Designing a nanobody against archaeal small ribosomal subunit protein eS4

Target, eS4: MSRKGENKKAKAISMPRAVHINRKGNFWAVKTKAGPHNKETSVSLGLVLRDYIGVAAVMKEAKHILNHGEVKVNGVVRADHQFPVGLFDTVAIEKQKLFYRVLLDDKGRLVIKQNEKDLKEKVIKVVKKVMTSKGIQATTNDGRTFMGLKANVGDSVKLALPEGKAGEVIEFKEGALAYITKGAHCSELAVVKQIVAASAKKEKLVKLAEGKEEFETIADNVFIIGKGKSVMADVE

Starting nanobody, numbered sequentially along its chain: QVQLVESGGALVQPGGSLRLSCAASGFTLKGALLRWYRQAPGKEREWVAGMNHGPDVTSYEDSVKGRFTISRDDARNTVYLQMNSLKPEDTAVYYCNVFLRAHYWGQGTQVTVSS

In silico complex, binder last:
Amino acid sequence: MSRKGENKKAKAISMPRAVHINRKGNFWAVKTKAGPHNKETSVSLGLVLRDYIGVAAVMKEAKHILNHGEVKVNGVVRADHQFPVGLFDTVAIEKQKLFYRVLLDDKGRLVIKQNEKDLKEKVIKVVKKVMTSKGIQATTNDGRTFMGLKANVGDSVKLALPEGKAGEVIEFKEGALAYITKGAHCSELAVVKQIVAASAKKEKLVKLAEGKEEFETIADNVFIIGKGKSVMADVE
Amino acid sequence: QVQLVESGGALVQPGGSLRLSCAASGFTLKGALLRWYRQAPGKEREWVAGMNHGPDVTSYEDSVKGRFTISRDDARNTVYLQMNSLKPEDTAVYYCNVFLRAHYWGQGTQVTVSS
């Protein structure tokens, strides 16, 4: 069975579950199933406009807003309602003074958090490095590639928006601030305390602290967002 | 049961003013995305004004900016649209839309601007 066949065939959409937006957080949550290239890591821009933000009551209206160039994702105008939106992305509708960062809820579902102003950065995680004839090519969790990036797999990079230029590298090491992307502590911030190297039979483990609570998880669930303080001021 | 009821639509002369009200029952407007839409005869429904999830952030379609003001009264669970300097092209059925987990719509209220 292909990993994409079920999702495409069914157009299987769980009814969205929104978390009530409150004055402190200004966010809500929607549960949905992934599209063709996506398992659980993105949602279509059309759904964000209709079911997360609510600026469009029907998909035709979402497409209209998009076609008029009113929506920016990561600072860039996007007109495709199928454009994938994922963790730490920004969504802006400047005409309506609506600004959001994409985060996770405690179940690992994508949610949005409203902000008062446009956001100028996001963080991306190096997931792959390969040697090419032009040097080392790094690939990040959002599909970007960079040549000559001085970062290892598991490190994060501050990305300036809208330009998409790699800035500060945030090393995956003890003392770093992490955003947890899966498991019982999903969506929590914690400080890396210890990294236990992987072996052929064991996944790389990370021990973390959240206040007085200590816990561990696999390295794949750990997204570094700061050397001690988050590089995204809206995420803390 | 959830209801939105618009009121205040009327026939007015060009240059006149109206205040539309949208009263909610069965849920609270606090924390919701608030929208006014309008639909002129033979046209698609269009967004007119909005108030975001937080207080006091408002936005307007260009043709109404400076003339229309959206506001809300959380104690009365009501959203308002103050419409000043009305023009014939403002003639439409005006709808309240509230988004919290889902979209809720009122039945609409007719505004007619004619000499």

All structures and binding effects described here come from computed predictions, not laboratory measurements.

1. Problem: Determine whether the nanobody with Arg35→Tyr + His53→Gly retains, exceeds, or falls short of the starting design's predicted binding. Solution: It falls short. The original residues only graze the target, Arg35 at target Val55 and Gln96, His53 at target Gln114. The variant cannot be placed reliably, and such light contacts do not explain the loss.

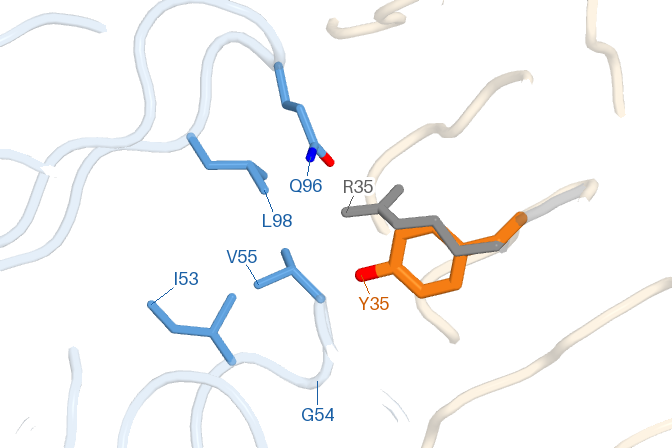
Arg35→Tyr on the earlier pose, with the old side chain gray, the new one orange, and target residues including Val55 and Gln96 blue. Each close-up shows one of several predicted models, with close polar atoms joined by dashes; the text follows the consensus of the predictions, so the two can differ.

2. Problem: Does Gly54→Ala + Pro55→Val + Leu100→Lys make this binder stickier? Solution: No, it is predicted to be about equally sticky. These CDR2 and CDR3 positions make no lasting target contact before or after, which probably explains their tolerance. The starting design remains the running best.

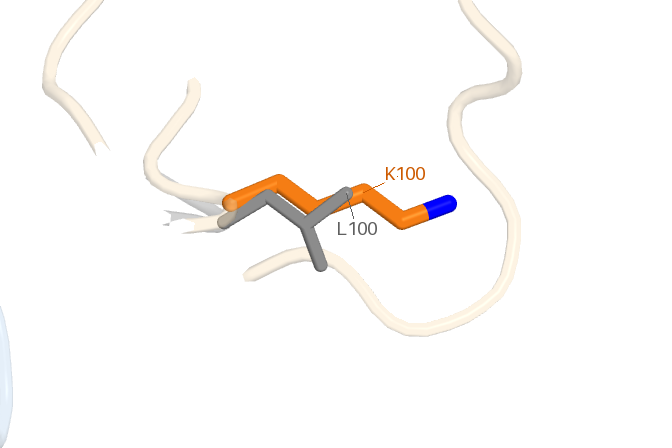
Leu100→Lys, with the old binder laid onto the new pose and no target residue close enough to draw.

3. Problem: True or false: with Lys30→Ser + Val57→Pro, predicted binding no longer matches the running best. Solution: True, it is expected to bind less well. Binder Lys30 has no regular partner, and Val57 only brushes target Lys97. No dependable complex emerges. Proline might distort CDR2 by restricting its backbone, but neither mutation is tested alone.

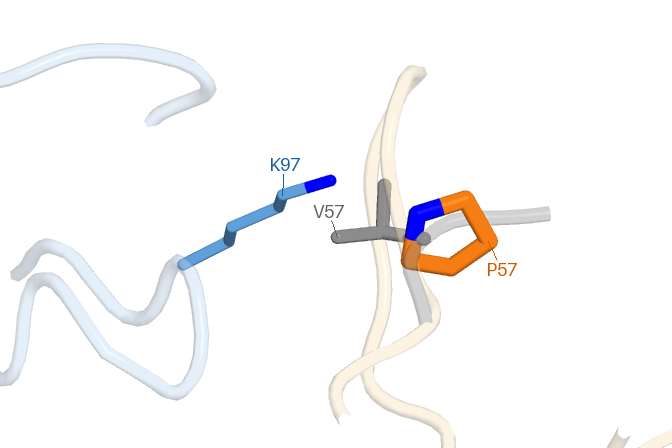
Val57→Pro on the earlier pose, beside target Lys97.

4. Problem: Would Leu33→His + Phe99→Ser + Arg101→Ser be a step backward? Solution: Yes, modelled binding worsens. In the running best, Phe99 lies against target Asp51, Tyr52, Ile53 and Gly54, Leu33 meets that same glycine, and Arg101 skims target Pro16 and Ala18. The variant's placement is uncertain. Exchanging two hydrophobic side chains for polar ones plausibly strips packing from this patch.

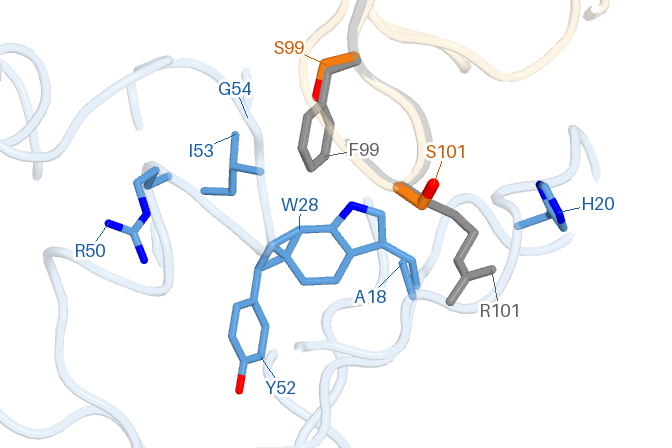
Phe99→Ser + Arg101→Ser on the earlier pose, near target Ala18, Tyr52, Ile53 and Gly54.

5. Problem: Determine how Leu33→Ala + Val57→Thr + Phe99→Leu compares with the running best. Solution: Its predicted binding falls short, with no trustworthy pose. Binder positions 33 and 99 stay hydrophobic but shrink, suggesting that the patch around target Gly54 needs size and shape as well as greasiness. The mutation at binder position 57, near target Lys97, may also contribute.

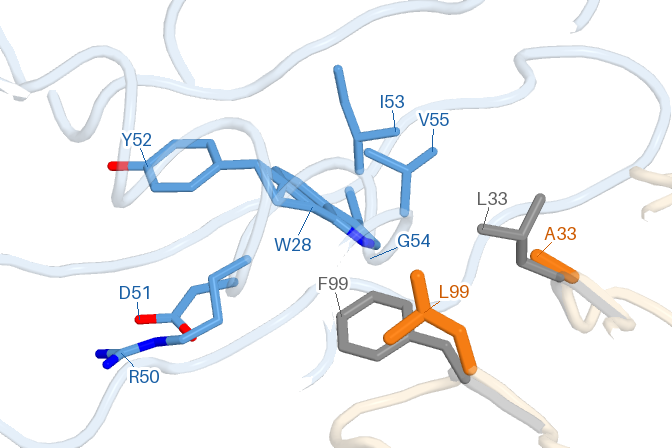
Phe99→Leu + Leu33→Ala on the earlier pose, facing target Arg50 through Val55.

6. Problem: Does Thr58→Pro + Leu100→Thr make the binder stickier? Solution: No, computed stickiness is about the same. Binder position 58 still grazes target Lys97, and position 100 remains unengaged. The pose moves, so binder Glu44 trades its salt bridge with target Lys60 for a hydrogen bond to target His64. Binder Ser59 gains a bond to the target Gln96 backbone and packing on target Lys97, while binder Tyr37 loses packing on target Glu61. These exchanges may cancel, and the mutations are not kept.

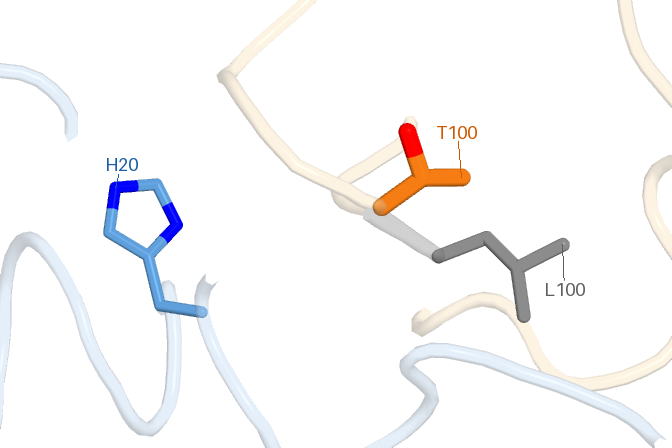
Leu100→Thr near target His20.

7. Problem: True or false: with Gly54→Asn + Arg101→Gly, the binder is predicted to hold less well than the running best. Solution: False; predicted binding improves, and both mutations carry forward. Neither new residue touches the target consistently, but the nanobody shifts and its Asn52 gains a hydrogen bond to target Gln114. Removing a bulky, charged side chain that only skimmed target Pro16 and Ala18 may ease the fit, though the two mutations' effects cannot be separated.

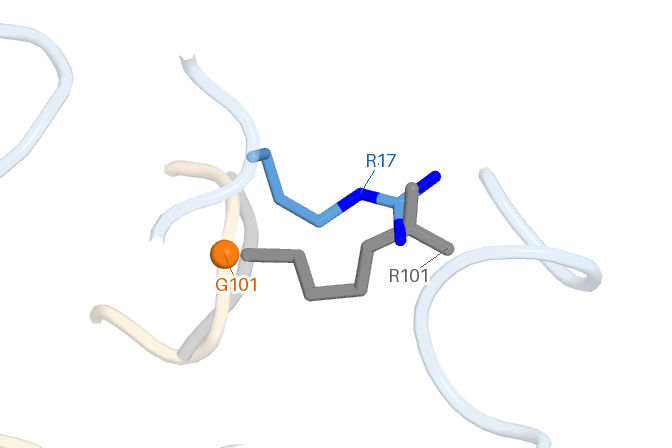
Arg101→Gly near target Arg17, with the old binder laid onto the new pose.

8. Problem: Would Ser59→Ile be a step backward? Solution: No, it is a predicted step forward and joins the running best. Like serine, isoleucine rests on target Gln96, but its larger nonpolar surface probably covers the glutamine's methylene groups better. As the pose adjusts, binder Leu33 gains packing on target Gly54 and Val55, and binder Asn52 bonds to target Gln96 instead of Gln114 and the Lys97 backbone. Binder Trp47 loses its contact with that Gln96.

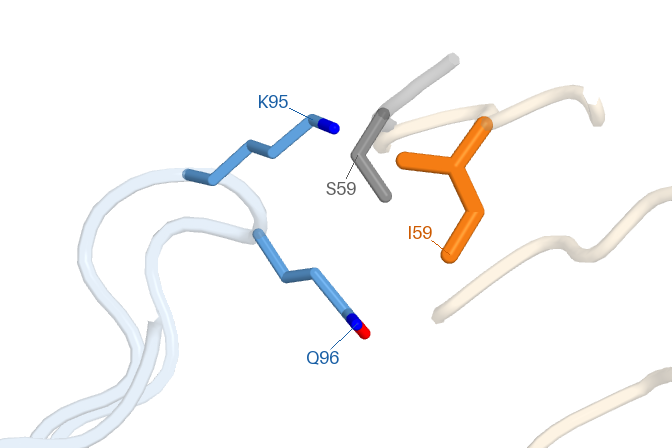
Ser59→Ile beside target Lys95 and Gln96.

9. Problem: Determine whether Phe99→Ala + Gly101→Pro retains, exceeds, or falls short of the running best's predicted binding. Solution: It falls far short, with no reliable placement. Alanine's methyl group is unlikely to replace a ring spanning target Asp51 through Gly54. Proline may also constrain CDR3 where glycine lightly met target Met15 and Asp51.

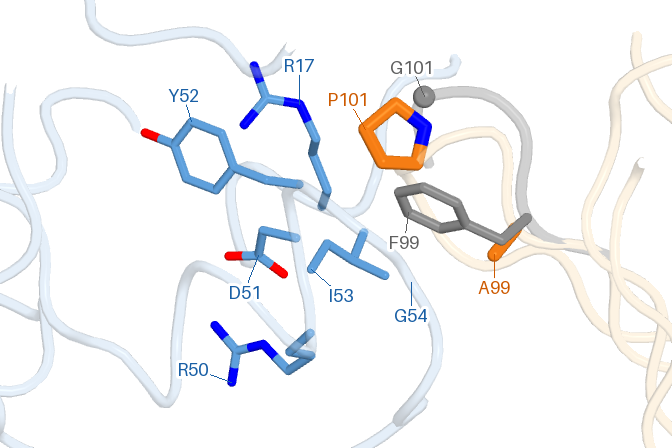
Gly101→Pro + Phe99→Ala on the earlier pose, with target Arg17 and Arg50 through Gly54.

10. Problem: Does Leu33→Ile + Asn97→Trp make the binder stickier? Solution: No, it is modelled as far less sticky. Tryptophan settles on target Gly54 and Ala57, where asparagine only grazed the alanine, but isoleucine loosens leucine's packing on target Ile53 through Val55. In the shifted pose, binder Arg35 gains a hydrogen bond to the target Val55 backbone and a salt bridge with target Glu61. However, binder Asn52 loses its bond to target Gln96, and binder His103 loses packing on target Gly54 and a bond to the target Ala56 backbone. The losses may outweigh the gains.

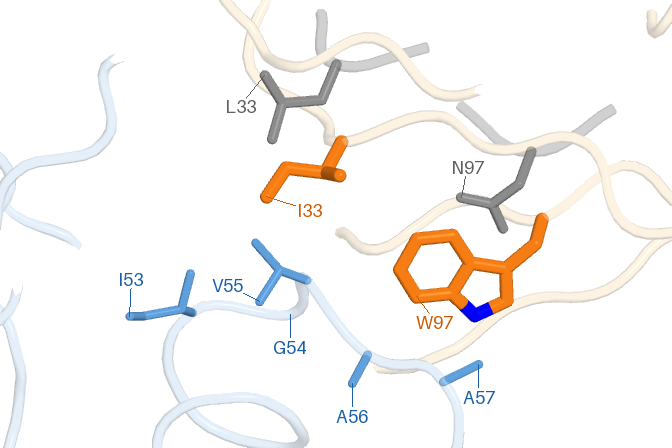
Leu33→Ile + Asn97→Trp alongside target Ile53 through Ala57.

11. Problem: True or false: with Asn54→Tyr + Phe99→Met + His103→Met, predicted binding drops below the running best. Solution: True, it is computed to be much weaker, with no credible pose. Flexible methionine may imitate the Phe99 ring poorly, and it cannot reproduce binder His103's hydrogen bonds to the target backbone at Arg50 and Ala56. Tyrosine could also disturb the bond from binder Asn54's backbone to target Gln114.

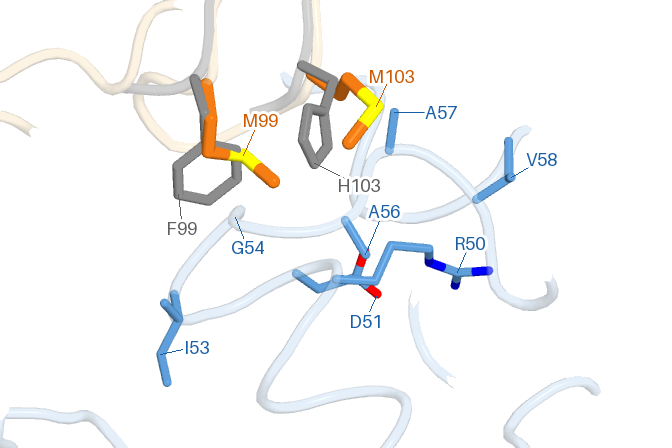
Phe99→Met + His103→Met on the earlier pose, near target Arg50, Asp51, Gly54 and Ala56.

12. Problem: Would Leu33→Phe + Val57→Ser + Phe99→Asn set this binder back? Solution: Yes, predicted binding worsens greatly, and the docking is unresolved. All three original residues provide packing: Leu33 on target Ile53 through Val55, Val57 on target Gln96 and Lys97, and Phe99 on target Asp51 through Gly54. The smaller polar replacements probably surrender contact, while phenylalanine at position 33 may crowd its site.

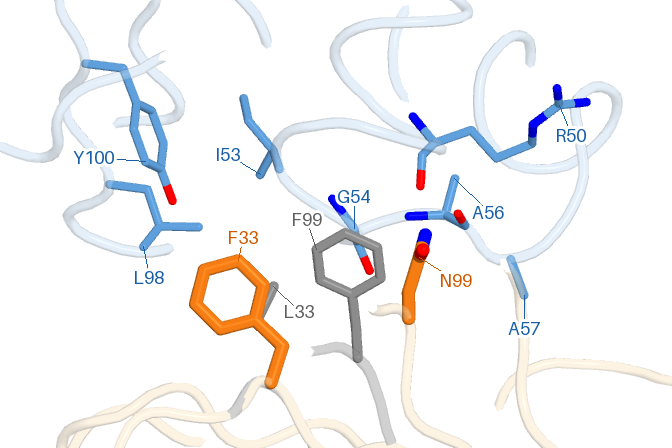
Phe99→Asn + Leu33→Phe on the earlier pose, near target Arg50, Ile53, Gly54 and Leu98.

13. Problem: Determine how Leu33→Ile + Arg35→Lys + Asn97→Trp compares with the running best. Solution: It exceeds it in predicted binding, and all three mutations are kept. Ile33 rests on target Ile53, and Trp97 covers target Ala56 and Ala57. Whereas Arg35 bonded to target Gln96, Lys35 bonds to the target Val55 backbone and pairs with negatively charged target Glu61. Binder His103 gains a hydrogen bond to target Asp51, although it and binder Asn52 suffer the same losses as in design 10. Only Arg35→Lys separates those two designs, so lysine makes the difference in this setting. Arginine reaches the same partners there, which suggests that the slimmer lysine simply fits better alongside Ile33 and Trp97.

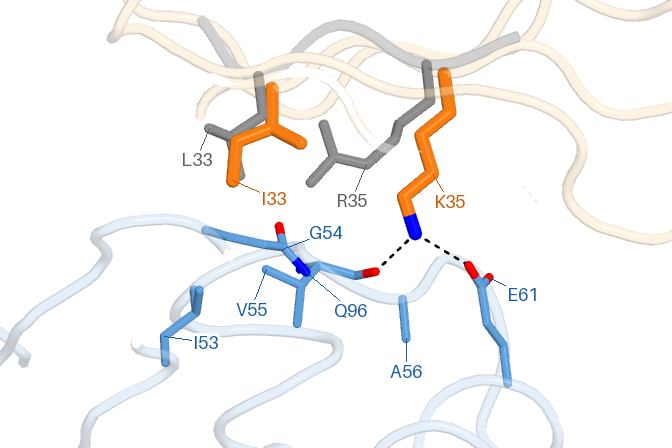
Leu33→Ile + Arg35→Lys with target Ile53, Val55, Glu61 and Gln96.

14. Problem: Does His53→Thr + Val57→Ser + Ala102→Leu make the binder stickier? Solution: No, it is predicted to be much less sticky, and no firm pose appears. Each mutation alters a contact: His53 bonds to target Gln114, Val57 leans on target Gln96 and Lys97, and Ala102 sits against target Arg17. Threonine may lack the reach, serine may offer too little surface, and leucine may be too bulky.

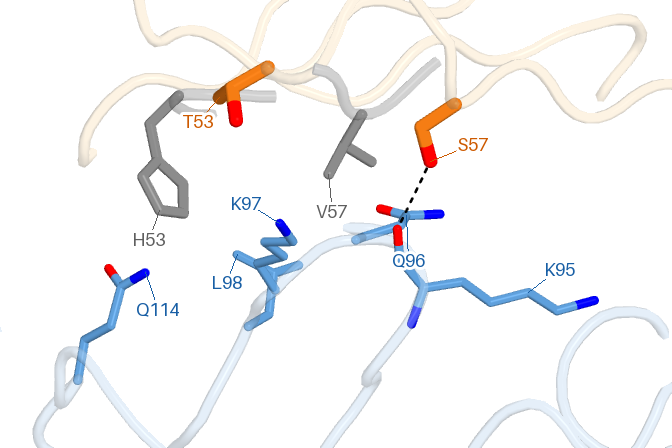
Val57→Ser + His53→Thr near target Gln96, Lys97 and Gln114.

15. Problem: True or false: with Asn52→Val + Leu100→Ile, the binder is expected to hold less well than the running best. Solution: True, predicted binding is far weaker. Binder position 100 still has no stable contact. At binder position 52, valine touches target Leu98 in a shifted pose, but its side chain cannot make asparagine's hydrogen bond to the target Gln96 backbone. That is the likelier cause, since designs 2 and 6 tolerate mutations at position 100.

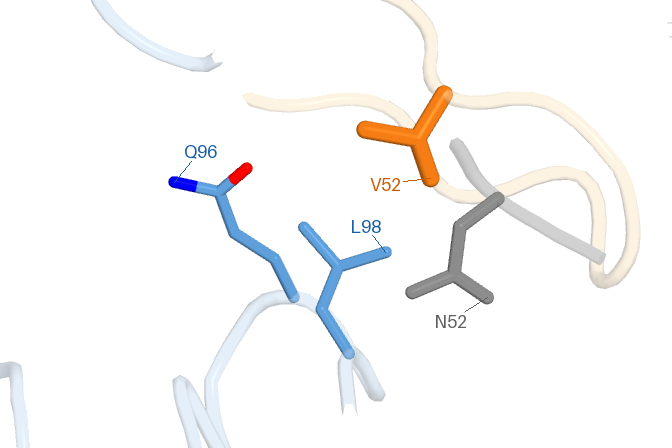
Asn52→Val beside target Gln96 and Leu98.

Design 13 is the overall best, with a confidently modelled interface and far better predicted binding than the start. It carries Leu33→Ile + Arg35→Lys + Gly54→Asn + Ser59→Ile + Asn97→Trp + Arg101→Gly.

Final sequence: QVQLVESGGALVQPGGSLRLSCAASGFTLKGAILKWYRQAPGKEREWVAGMNHNPDVTIYEDSVKGRFTISRDDARNTVYLQMNSLKPEDTAVYYCWVFLGAHYWGQGTQVTVSS

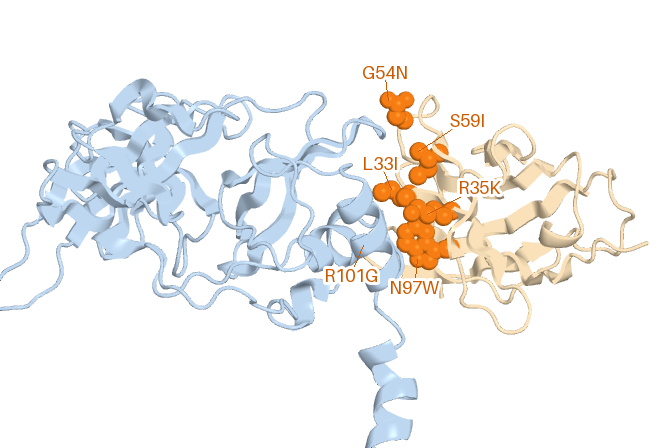
The final complex, with the target pale blue, the binder pale orange, and side chains that differ from the start as orange spheres.

The predictions favor a binder that covers target Arg50 through Ala57 with large, well-fitted side chains: Phe99 across target Asp51 through Gly54, Ile33 on target Ile53, and Trp97 and Trp105 on target Ala57. Binder His103 adds hydrogen bonds to target Asp51 and the Arg50 backbone. Nearby charges call for complementary partners, with binder Lys35 and Tyr37 meeting target Glu61, and binder Glu44 meeting target Lys60. Around target Gln96, Lys97 and Gln114, the predictions favor hydrogen bonding from binder Asn52 and His53, and branched nonpolar packing from binder Val57 and Ile59.

They disfavor Ile33 and Trp97 together while Arg35 remains. Every design replacing Phe99, His103, Asn52, His53 or Val57 also fares worse, though always alongside other mutations. Small residues appear to suit binder positions 101 and 102, while position 100 seems to offer little to gain.